User: The target is a DNA-packaging protein from Hyphomicrobiales, and the binder is an antibody Fv. Residues are numbered sequentially along each chain.

Target sequence: MTNIVTIVEAKAHLNITDDADDALISSKVEAAEAFVGRWTLLPLASMATVPADLRQAVLMLTGHFYENREATLVGVSADEVPFGVWDLINPHREWSF

Starting binder, heavy (H:) and light (L:) chains: VH: EVQLVESGGGLVQPGGSLRLSCAASGFLFNFYSMNWVRQAPGKGLEWVSYIDPGGSEIYYADSVKGRFTISRDNAKNSLYLQMNSLRAEDTAVYYCARAKVFLVALYFHEALGYWGQGTLVTVSS VL: DIVMTQSPLSLPVTPGEPASISCRSSQSVVNDNGFNLLDWYLQKPGQSPQLLIYLASLRDSGVPDRFSGSGSGTDFTLKISRVEAEDVGVYYCMQSYDGSTFGQGTRLEIK

The predicted pose of the binder on its target:
């Protein structure tokens, strides 16, 4: 699957400079993109240009999943997601008007 | 804090109609699927109906299909159950339930994670 | 409709002892992704139901680790390793593979 957020962007967001966790970070980016895309009216992949606030939501959620990786190994509830992520997603449920 | 408050229950005669409401607060209502579940006095739980966040996917238990209509008003943070052609077997406490969404290995699962206190519907002549 | 059958229907338990509740579906509740669409709920006396276990084996947040779920396909089990007084209530399994169907419930009591 082609990620909307690259591994390079995610590592920059996390201040990570080595490659030791690349597979883990890629998996968290993929989970974050799937999560954000579930809540938008349009799939992220169908957008010609992913809006900056949705890109930021993916980065924030990737950081959340990475920093809490042991707590999220088995599964994560949407109710555990930082509220700031929801503020970034919510306008993109309304744009279909 | 997620809150769900049902209202509109009461006594109604067979063949009558009743409209239940569920007021939601403490979360983004338009992000979550909603359900009605009922429990006849002294009996077990019975799922009644489902509506997705946008209101486009709706399902009913066979026992209520054609008589009950689920709807939602996302602007008012409210879920509704219109009950027509009521029967004695519809007597129950009716619960409003919000989906709790889990992400597991890129798979999304919904379970009935949040429940209201219920509202009693009694269908009796 | 998928019928969910629980056993036993009544389960008296001595505090501190284990408990086991069985749930059987009339057909497989495994989806195309390999997940068992089977959840467990507890209804304590005078309360609304609460989620315990989702996807057959995963605990909801805040659920004590003495609760565990297992099984696959058509046969599922909820276990409580050491029953406590607050565990009293009626336990329900529910499938969400095709519509949603609850089992008839298992009433757990302290004897």
């Amino acid at each position: 699957m082609t990620n909307i957020v690259t591994i390079v962007e995610a590592k920059a967001h996390l201040n990570i400079t080595d490659d030791a966790d690349d597979a883990l970070i890629s998996s968290k980016v993929e989970a974050a993109e799937a999560f954000v895309g579930r809540w938008t009216l349009l799939p992220l992949a169908s957008m010609a240009t992913v809006p900056a606030d949705l890109r930021q939501a993916v980065l924030m959620l990737t950081g959340h999943f990475y920093e809490n990786r042991e707590a999220t190994l088995v599964g994560v509830s949407a109710d555990e997601v930082p509220f700031g992520v929801w503020d970034l997603i919510n306008p993109h449920r309304e744009w279909s008007f | 804090e997620v809150q769900l408050v049902e209202s509109g229950g009461g006594l109604v005669q067979p063949g009558g109609s009743l409209r239940l409401s569920c007021a939601a607060s403490g979360f983004l209502f338009n992000f979550y699927s909603m359900n009605w579940v009922r429990q006849a006095p002294g009996k077990g739980l019975e799922w009644v109906s489902y509506i997705d966040p946008g209101g486009s996917e709706i399902y009913y238990a066979d026992s209520v299909k054609g008589r009950f209509t689920i709807s939602r008003d996302n602007a008012k943070n409210s879920l509704y159950l219109q009950m027509n052609s009521l029967r004695a077997e519809d007597t129950a406490v009716y619960y409003c339930a919000r989906a709790k969404v889990f992400l597991v290995a890129l798979y999304f699962h919904e379970a009935l994670g949040y429940w209201g206190q219920g509202t009693l519907v009694t269908v009796s002549s | 409709d998928i019928v969910m059958t629980q056993s036993p229907l009544s389960l008296p338990v001595t505090p501190g002892e284990p408990a086991s509740i069985s749930c059987r579906s009339s057909q497989s509740v495994v989806n195309d992704n390999g997940f068992n669409l089977l959840d467990w709920y507890l209804q304590k006396p005078g309360q609304s139901p609460q989620l315990l276990i989702y996807l057959a084996s995963l605990r909801d947040s805040g659920v004590p680790d003495r609760f565990s779920g297992s099984g696959s396909g058509t046969d599922f089990t909820l276990k409580i390793s050491r029953v406590e007084a607050e565990d009293v209530g009626v336990y329900y399994c529910m499938q969400s593979y095709d519509g949603s169907t609850f089992g008839q419930g298992t009433r757990l009591e302290i004897k």

Advisor: No laboratory affinity measurements support what follows; the structures and the binding outcomes alike are computed predictions.

User: The starting design is the first reference. H:Asn30, in CDR-H1, makes a backbone hydrogen bond to target Arg93, and H:Phe102, in CDR-H3, lies against target Ser77. Is H:p.Asn30Gly/H:p.Phe102Val predicted to be bad news for binding?

Advisor: Neither good nor bad, by the prediction; the reference stays as it is. H:Gly30 keeps the backbone bond to Arg93, H:Val102 only grazes target Val76 and Ser77, and H:Tyr32 gains contact with target Ala78. The likely reason is that a backbone bond can survive the loss of the side chain, while the ring at 102 adds little.

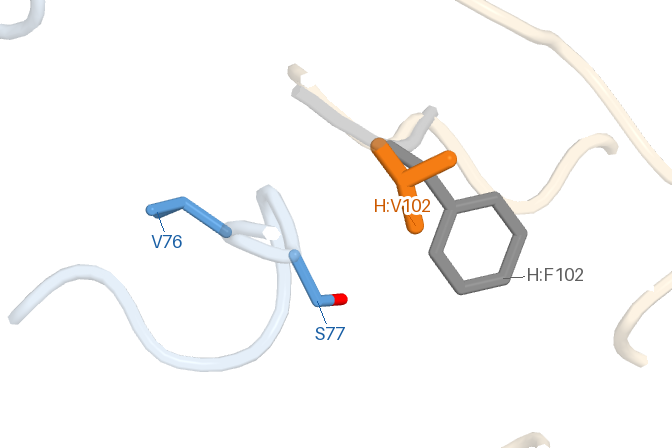
Close-up of H:p.Phe102Val, with the old side chain in gray, the new one in orange and target Val76 and Ser77 in blue. In every panel, a dashed line is a polar contact in that particular model; the description keeps to bonds found in a majority of the models.

User: H:Leu28, in CDR-H1, sits against target Trp86. H:Gly54, in CDR-H2, has no lasting target contact. Does H:p.Leu28Pro/H:p.Gly54Leu weaken or strengthen the predicted grip on the target?

Advisor: It strengthens it, according to the prediction, and this variant becomes the reference. H:Pro28 still covers Trp86, and H:Leu54 lightly touches Arg93. Nearby, H:Asn30 gains a hydrogen bond to target Asn90, and H:Tyr32 now meets Ala78. Proline's rigidity may steady the loop, but the two substitutions came together and can't be credited separately.

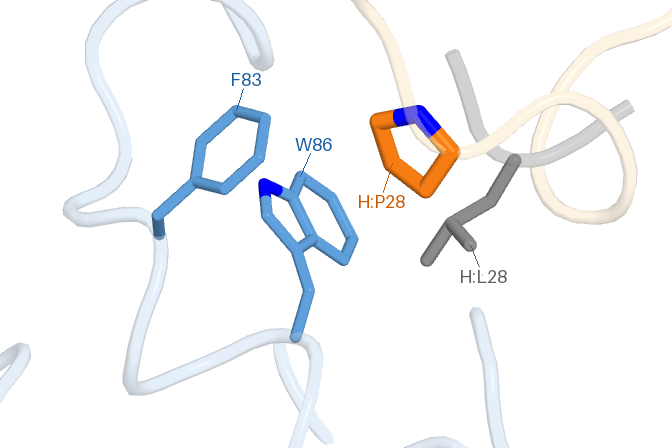
Close-up of H:p.Leu28Pro with target Phe83 and Trp86.

User: H:Phe31, in CDR-H1, touches target Trp39, Trp86, Ile89, Asn90 and Arg93. H:Phe108, in CDR-H3, lies on target Ala34, Phe35 and Arg38. Which direction does the predicted affinity move with H:p.Phe31Met/H:p.Phe108Leu?

Advisor: Downward, and by a large margin; the reference is unchanged. The model no longer places the binder reliably, so no new contacts can be read. Both replacements are greasy but lack a ring, which suggests that aromatic character matters at one or both positions.

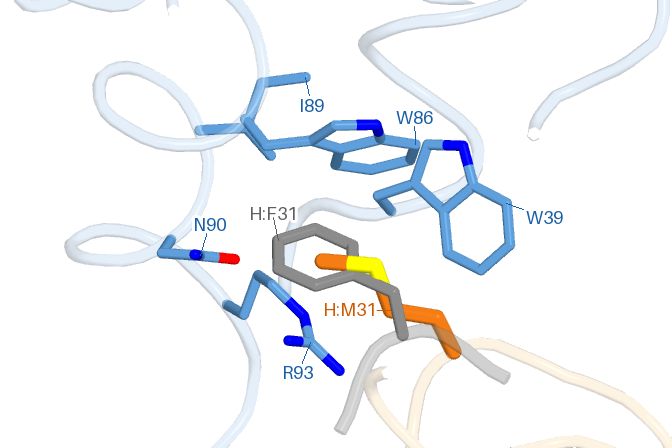
Close-up of H:p.Phe31Met with target Trp39, Trp86, Ile89, Asn90 and Arg93.

User: H:Phe31 and H:Phe108 have the contacts just described. H:Val101, in CDR-H3, rests on Trp39 and shares a backbone-to-backbone hydrogen bond with Ala78, and L:Leu58, in CDR-L2, leans on target Val74. How does predicted binding shift, if at all, with H:p.Phe31Arg/H:p.Val101Ile/H:p.Phe108Pro/L:p.Leu58Met?

Advisor: It is predicted to shift far downward, so the reference stays. Again there is no trustworthy placement to describe. A positive charge at 31 would face target Arg93, a likely source of repulsion, though four substitutions at once leave the blame shared.

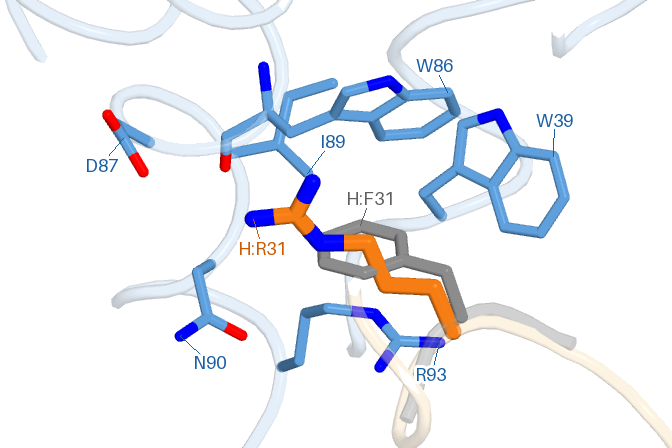
Close-up of H:p.Phe31Arg, laid onto the earlier design's pose, with target Trp39, Trp86, Asp87, Ile89, Asn90 and Arg93.

User: H:Phe31 still fills the same aromatic patch, and H:Leu54 only brushes Arg93. Is H:p.Phe31Gln/H:p.Leu54Met predicted to be bad news for the binding?

Advisor: Yes, very bad news in the prediction, and the reference is kept. The modelled complex is too uncertain to give contacts. Glutamine is polar and has no ring to set against the two target tryptophans. H:Leu54 had little contact to lose, so position 31 is the likelier culprit, though not a proven one.

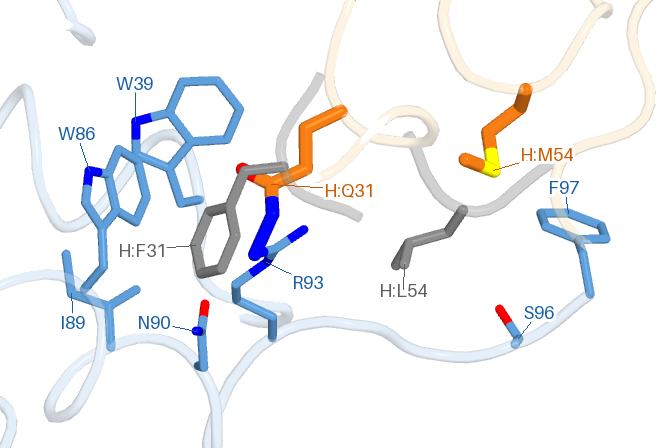
Close-up of H:p.Phe31Gln/H:p.Leu54Met with target Trp39, Trp86, Ile89, Asn90, Arg93, Ser96 and Phe97.

User: Alongside H:Phe31, consider H:Leu106 in CDR-H3, which sits against target Glu30 and Ala31. Does H:p.Phe31Lys/H:p.Leu106Trp weaken or strengthen the predicted grip?

Advisor: It weakens it greatly, by the prediction, and the reference holds. No dependable pose results. Lysine, like arginine, brings a positive charge towards Arg93 and gives up the ring. Whether tryptophan at 106 helps or hurts can't be told from this pair.

User: H:Phe108 covers Ala34, Phe35 and Arg38. L:Tyr54, a light-chain framework residue, just grazes target Gly75. Which direction does the predicted affinity move with H:p.Phe108Glu/L:p.Tyr54Met?

Advisor: Sharply downward in the prediction; the reference remains. The placement of the variant is unreliable. A glutamate might be expected to suit Arg38, but it poorly replaces a ring against Ala34 and Phe35, which is the probable cost here.

User: H:Gly26, in CDR-H1, lightly touches target Phe83; H:Phe102 lies on Ser77; H:Phe108 covers its usual three residues; and H:Tyr114, in CDR-H3, both hydrogen-bonds to and rests on target Asp79. How does predicted binding shift, if at all, with H:p.Gly26Ala/H:p.Phe102Ala/H:p.Phe108Asn/H:p.Tyr114Ala?

Advisor: The prediction shifts far downward, and the reference is retained. The model settles on no firm arrangement. Three aromatic side chains are cut to small or polar ones, so a broad loss of contact surface is the simplest explanation; the share of each is unknown.

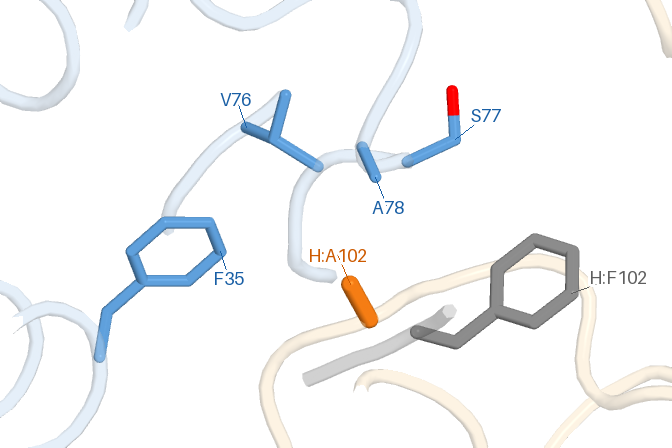
Close-up of H:p.Phe102Ala with target Phe35, Val76, Ser77 and Ala78.

User: H:Tyr32, in CDR-H1, rests on Ala78. H:Ala111, in CDR-H3, has no steady contact with the target. Is H:p.Tyr32Phe/H:p.Ala111Pro predicted to be bad news for the binding?

Advisor: No, it is predicted to be good news, and this variant becomes the reference. H:Phe32 keeps Ala78 and adds Trp86, while H:Pro111 still meets nothing on the target. Losing the hydroxyl makes position 32 greasier, which plausibly suits those neighbors, but a contribution from the proline can't be excluded.

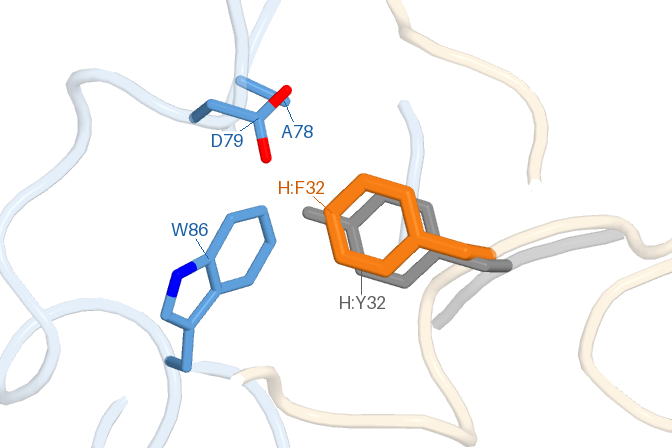
Close-up of H:p.Tyr32Phe with target Ala78, Asp79 and Trp86.

User: In this reference H:Phe31 keeps its five neighbors and also makes a backbone hydrogen bond to Trp39. H:Glu110, in CDR-H3, forms a salt bridge with Arg38. Does H:p.Phe31Trp/H:p.Glu110Gln weaken or strengthen the predicted grip?

Advisor: It weakens it severely, on the prediction, so the reference stands. No new contacts can be read with confidence. Tryptophan is aromatic but bulkier than phenylalanine, and glutamine lacks the charge for a salt bridge. Either change could be responsible.

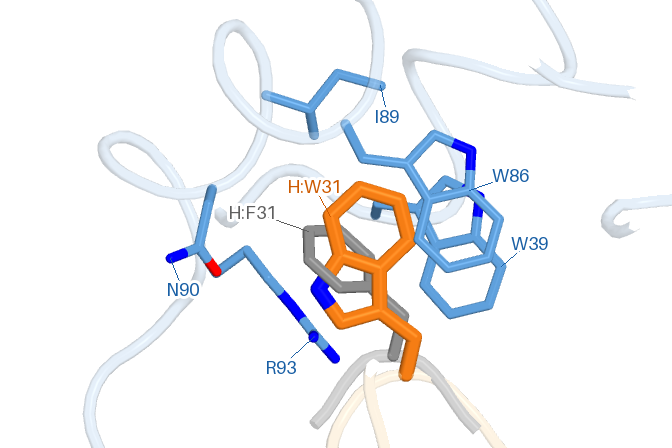
Close-up of H:p.Phe31Trp with target Trp39, Trp86, Ile89, Asn90 and Arg93.

User: H:Pro28 sits on Trp86. H:Leu103, in CDR-H3, meets Ala31 and Phe35 and has a backbone-to-backbone hydrogen bond with target Val76. H:Leu106 touches Glu30, and L:Arg59, in CDR-L2, has no steady contact. Which direction does the predicted affinity move with H:p.Pro28Leu/H:p.Leu103Asp/H:p.Leu106Phe/L:p.Arg59Tyr?

Advisor: Far downward, as predicted, with the reference unchanged. The pose can't be trusted. Leucine at 28 was already present in the starting design, so it is unlikely to explain the whole drop; a negative charge at 103, against Ala31 and Phe35, is a more plausible cause.

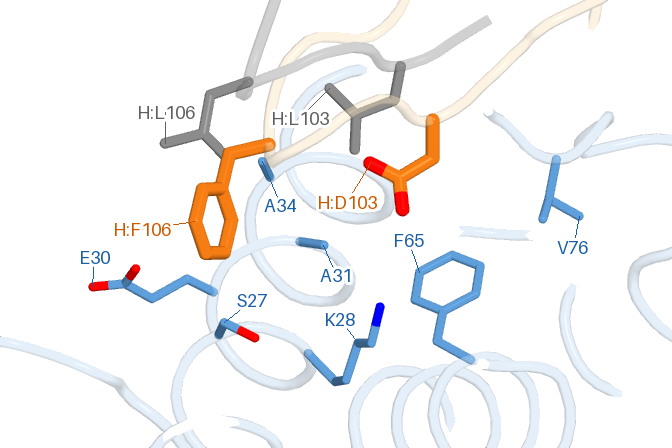
Close-up of H:p.Leu103Asp/H:p.Leu106Phe with target Ser27, Lys28, Glu30, Ala31, Ala34, Phe65 and Val76.

User: H:Asn30 hydrogen-bonds to Asn90 and, through its backbone, to Arg93. H:Val101 rests on Trp39 and Ala78 and shares the backbone bond with Ala78. H:Phe108 covers Ala34, Phe35 and Arg38, and H:Tyr114 both bonds to and lies on Asp79. How does predicted binding shift, if at all, with H:p.Asn30Ser/H:p.Val101Ala/H:p.Phe108Trp/H:p.Tyr114Val?

Advisor: It is predicted to shift downward, clearly but not drastically, and the reference stays. H:Ser30 swaps the Asn90 bond for a second one to Arg93. H:Ala101 keeps only its backbone bond, H:Trp108 loses Ala34, H:Val114 touches nothing, and H:Phe32 drops Trp86. The combined loss of contacts probably explains the result; valine, for one, can't hydrogen-bond to Asp79 through its side chain.

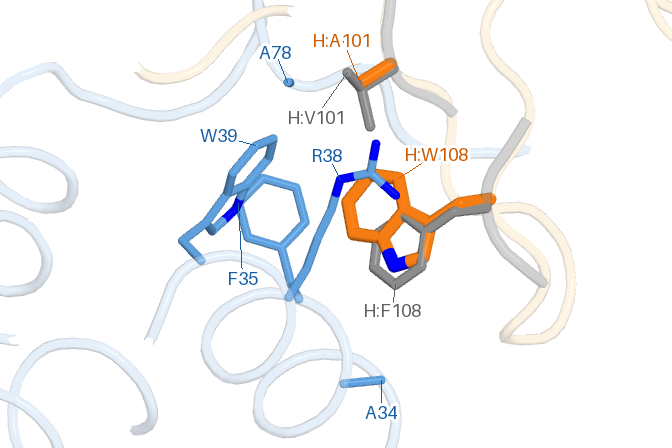
Close-up of H:p.Val101Ala/H:p.Phe108Trp with target Ala34, Phe35, Arg38, Trp39 and Ala78.

User: H:Phe32 touches Ala78 and Trp86, and H:Phe102 lies on Ser77. Is H:p.Phe32Val/H:p.Phe102Trp predicted to be bad news for the binding?

Advisor: Neither bad nor good; predicted binding is about the same, and the reference is not replaced. H:Val32 loses its steady contacts, while the larger H:Trp102 spreads over Gly75, Val76 and Ser77. A loss at one position may be offset by a gain at the other.

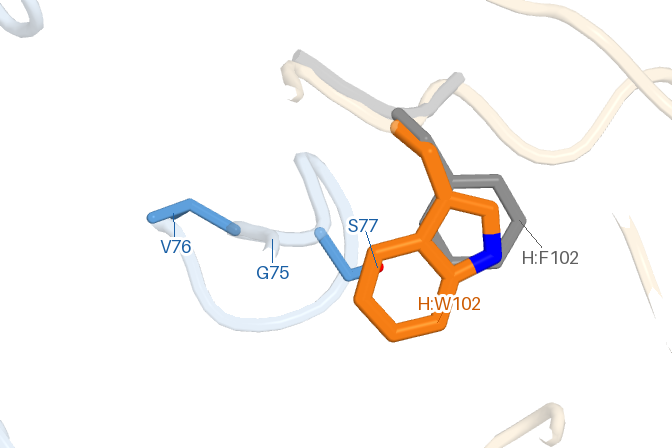
Close-up of H:p.Phe102Trp with target Gly75, Val76 and Ser77.

User: Three CDR-H1 neighbors change here: H:Asn30, bonded to Asn90 and Arg93; H:Phe31, set among Trp39, Trp86, Ile89, Asn90 and Arg93; and H:Phe32, on Ala78 and Trp86. So does H:Tyr114, which bonds to and rests on Asp79. Does H:p.Asn30His/H:p.Phe31Val/H:p.Phe32Ala/H:p.Tyr114Phe weaken or strengthen the predicted grip?

Advisor: It is predicted to weaken it greatly, and the reference is kept. The model offers no reliable binding arrangement. Two CDR-H1 rings give way to smaller side chains, so lost aromatic surface is a fair inference, but the four effects can't be separated.

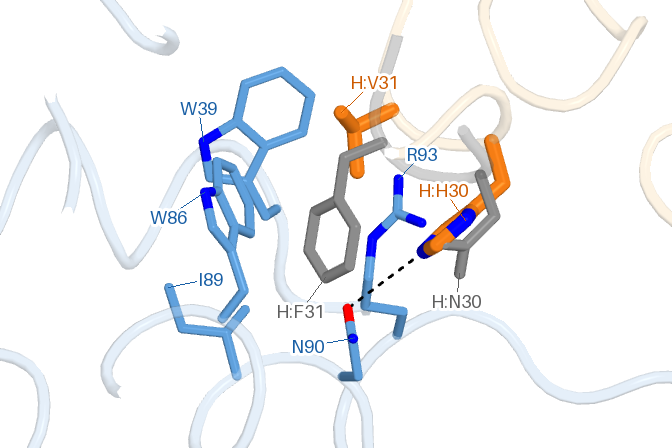
Close-up of H:p.Asn30His/H:p.Phe31Val with target Trp39, Trp86, Ile89, Asn90 and Arg93.

User: H:Pro28 rests on Trp86, and H:Val101 sits on Trp39 and Ala78 with its backbone bond to Ala78. Which direction does the predicted affinity move with H:p.Pro28Phe/H:p.Val101Asn?

Advisor: Steeply downward in the prediction; the reference does not change. There is no dependable pose to inspect. Asparagine puts a polar group where valine met greasy neighbors, a likely penalty, though phenylalanine at 28 may share the blame.

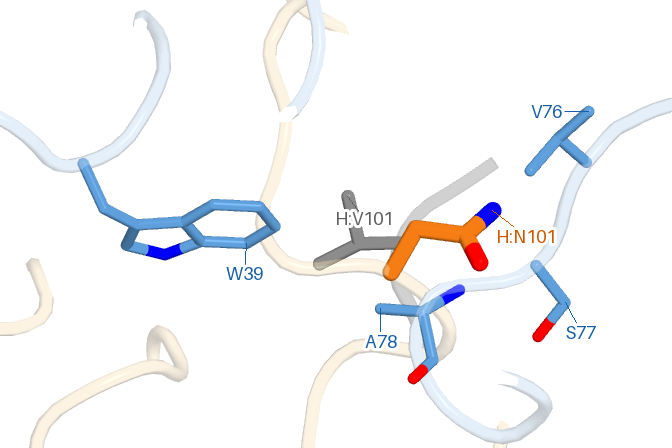
Close-up of H:p.Val101Asn, laid onto the earlier design's pose, with target Trp39, Val76, Ser77 and Ala78.

User: H:Gly26 has no steady contact here. H:Leu103 meets Ala31 and Phe35 and has its backbone bond with Val76, L:Tyr54 grazes Val74 and Gly75, and L:Leu58 leans on Val74. How does predicted binding shift, if at all, with H:p.Gly26Asp/H:p.Leu103Arg/L:p.Tyr54Met/L:p.Leu58Val?

Advisor: It shifts downward, by a plain margin in the prediction, so the reference stays. H:Arg103 keeps the backbone bond and reaches Ala31, Ala34 and Phe35; H:Asp26 skims Phe83; L:Met54 loses its touch; and L:Val58 keeps Val74. H:Val101 gains Arg38 and H:Phe102 gains Gly75 and Val76, but H:Leu106 loses Glu30. The contact changes don't clearly explain the decline. A charged arginine on a mostly greasy patch is one possible cost.

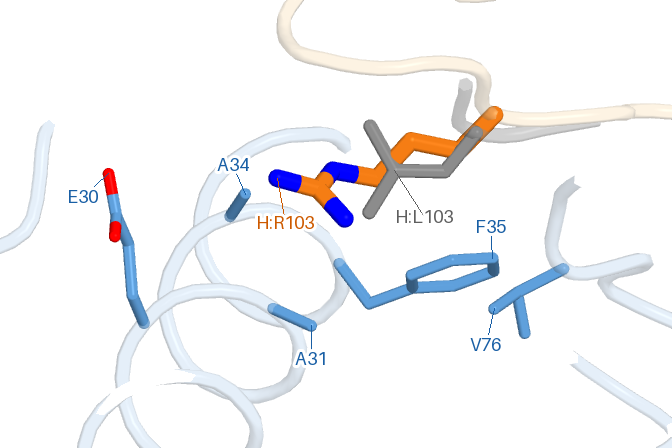
Close-up of H:p.Leu103Arg with target Glu30, Ala31, Ala34, Phe35 and Val76.

User: H:Pro28 sits on Trp86 and H:Leu54 now rests on Arg93. L:Tyr97 and L:Gly99, both in CDR-L3, have no steady target contact. Is H:p.Pro28Arg/H:p.Leu54Asp/L:p.Tyr97Phe/L:p.Gly99Leu predicted to be bad news for the binding?

Advisor: Yes, it is predicted to be bad news, though not a collapse, and the reference remains. H:Arg28 keeps Trp86 and adds a salt bridge with target Asp87, but H:Asp54 loses Arg93, and the two light-chain residues still meet nothing. The lost leucine contact may outweigh the new salt bridge; the contacts alone don't settle it.

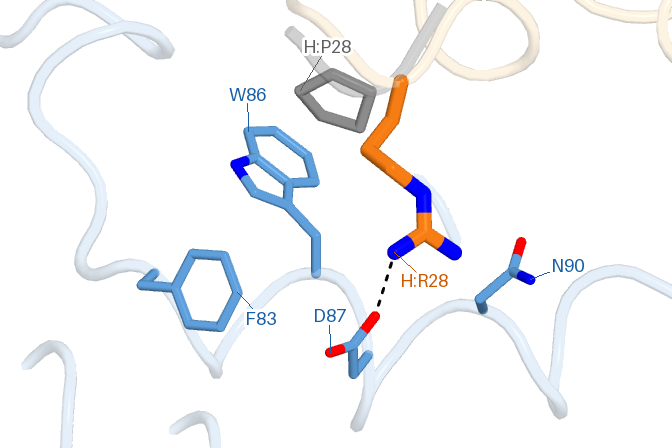
Close-up of H:p.Pro28Arg with target Phe83, Trp86, Asp87 and Asn90.

User: H:Pro53, in CDR-H2, grazes Arg93. H:Leu103 meets Ala31 and Phe35 and bonds through its backbone to Val76, H:Leu106 touches Glu30, and H:Tyr114 bonds to and lies on Asp79. Does H:p.Pro53Asp/H:p.Leu103Phe/H:p.Leu106Trp/H:p.Tyr114His weaken or strengthen the predicted grip?

Advisor: It strengthens it, by the prediction, and this variant becomes the reference. H:Asp53 forms a salt bridge with Arg93, H:Phe103 keeps all its predecessor's contacts, and H:Trp106 extends over Glu30, Ala31 and Ala34. H:His114 keeps the hydrogen bond to Asp79 but no longer lies on it, while H:Phe32 loses Trp86 and H:Phe108 loses Ala34. Opposite charges at 53 and a larger aromatic surface at 106 plausibly outweigh those losses, with no single substitution proven responsible.

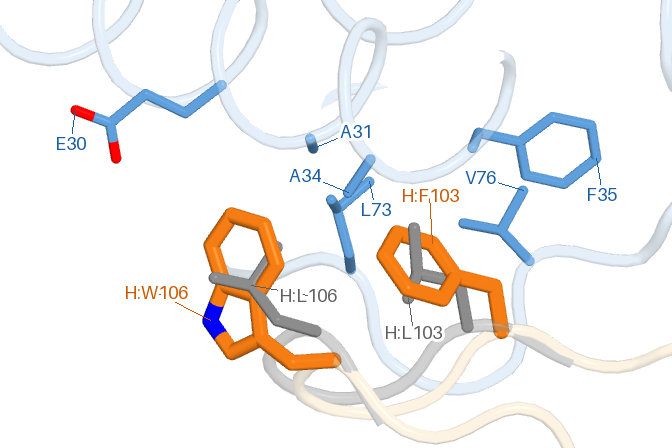
Close-up of H:p.Leu103Phe/H:p.Leu106Trp with target Glu30, Ala31, Ala34, Phe35, Leu73 and Val76.

User: Which design is the best overall, and what does this target want from a binder?

Advisor: The last variant is the best overall, predicted to bind far better than the starting design, with moderate confidence in its modelled interface.

Final binder: VH: EVQLVESGGGLVQPGGSLRLSCAASGFPFNFFSMNWVRQAPGKGLEWVSYIDDLGSEIYYADSVKGRFTISRDNAKNSLYLQMNSLRAEDTAVYYCARAKVFFVAWYFHEPLGHWGQGTLVTVSS VL: DIVMTQSPLSLPVTPGEPASISCRSSQSVVNDNGFNLLDWYLQKPGQSPQLLIYLASLRDSGVPDRFSGSGSGTDFTLKISRVEAEDVGVYYCMQSYDGSTFGQGTRLEIK

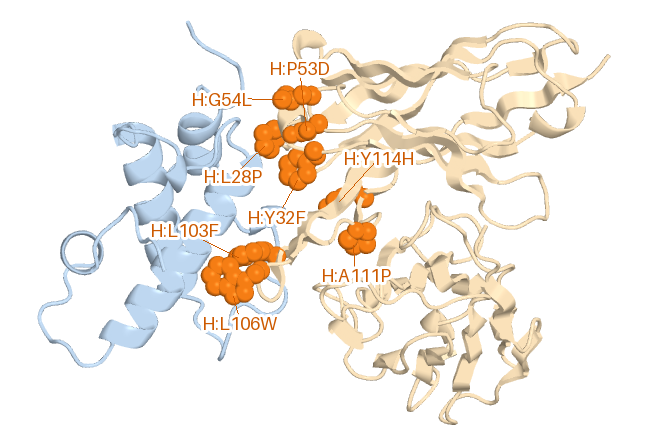
The whole final complex, with the target in pale blue, the binder in pale orange and the side chains that differ from the start as orange spheres.

The predictions favor a heavy-chain interface built on aromatic residues. H:Phe31 is the clearest anchor, among Trp39, Trp86, Ile89, Asn90 and Arg93. Methionine, arginine, glutamine, lysine, tryptophan and valine there all appear in variants predicted far worse, though always with other substitutions. H:Phe108, on Phe35 and Arg38, also looks best left alone: leucine, proline, glutamate and asparagine accompany large drops, and tryptophan a smaller one.

Positions 103 and 106 favor greasy or aromatic side chains facing Ala31 and its neighbors; phenylalanine and tryptophan arrive together in the best design, whereas aspartate or arginine at 103 belongs to losing variants. Valine at 101 seems a good fit beside Trp39 and Ala78, since isoleucine, alanine and asparagine all come with losses.

Charge appears useful where it finds a partner: H:Asp53 with Arg93, H:Glu110 with Arg38, and H:Arg98 with Asp79, the last never varied. Aspartate at neighboring 54 loses its contact, so placement matters. At 114, a side chain able to hydrogen-bond to Asp79 is favored; alanine, valine and phenylalanine occur only in losing variants.

Some positions are more forgiving. Glycine at 30 keeps the backbone bond to Arg93, and valine or tryptophan at 102 leaves predicted binding level. Proline at 28 and phenylalanine at 32 came in with gains, but each had a partner. The light chain plays a small part, and no light-chain substitution features in an improved variant.

What to avoid, on these predictions, is replacing the ring at 31 or 108, or placing unpaired charge on the greasy patch around Ala31 and Phe35. Since most substitutions were tried in groups, these remain inferences to test one change at a time.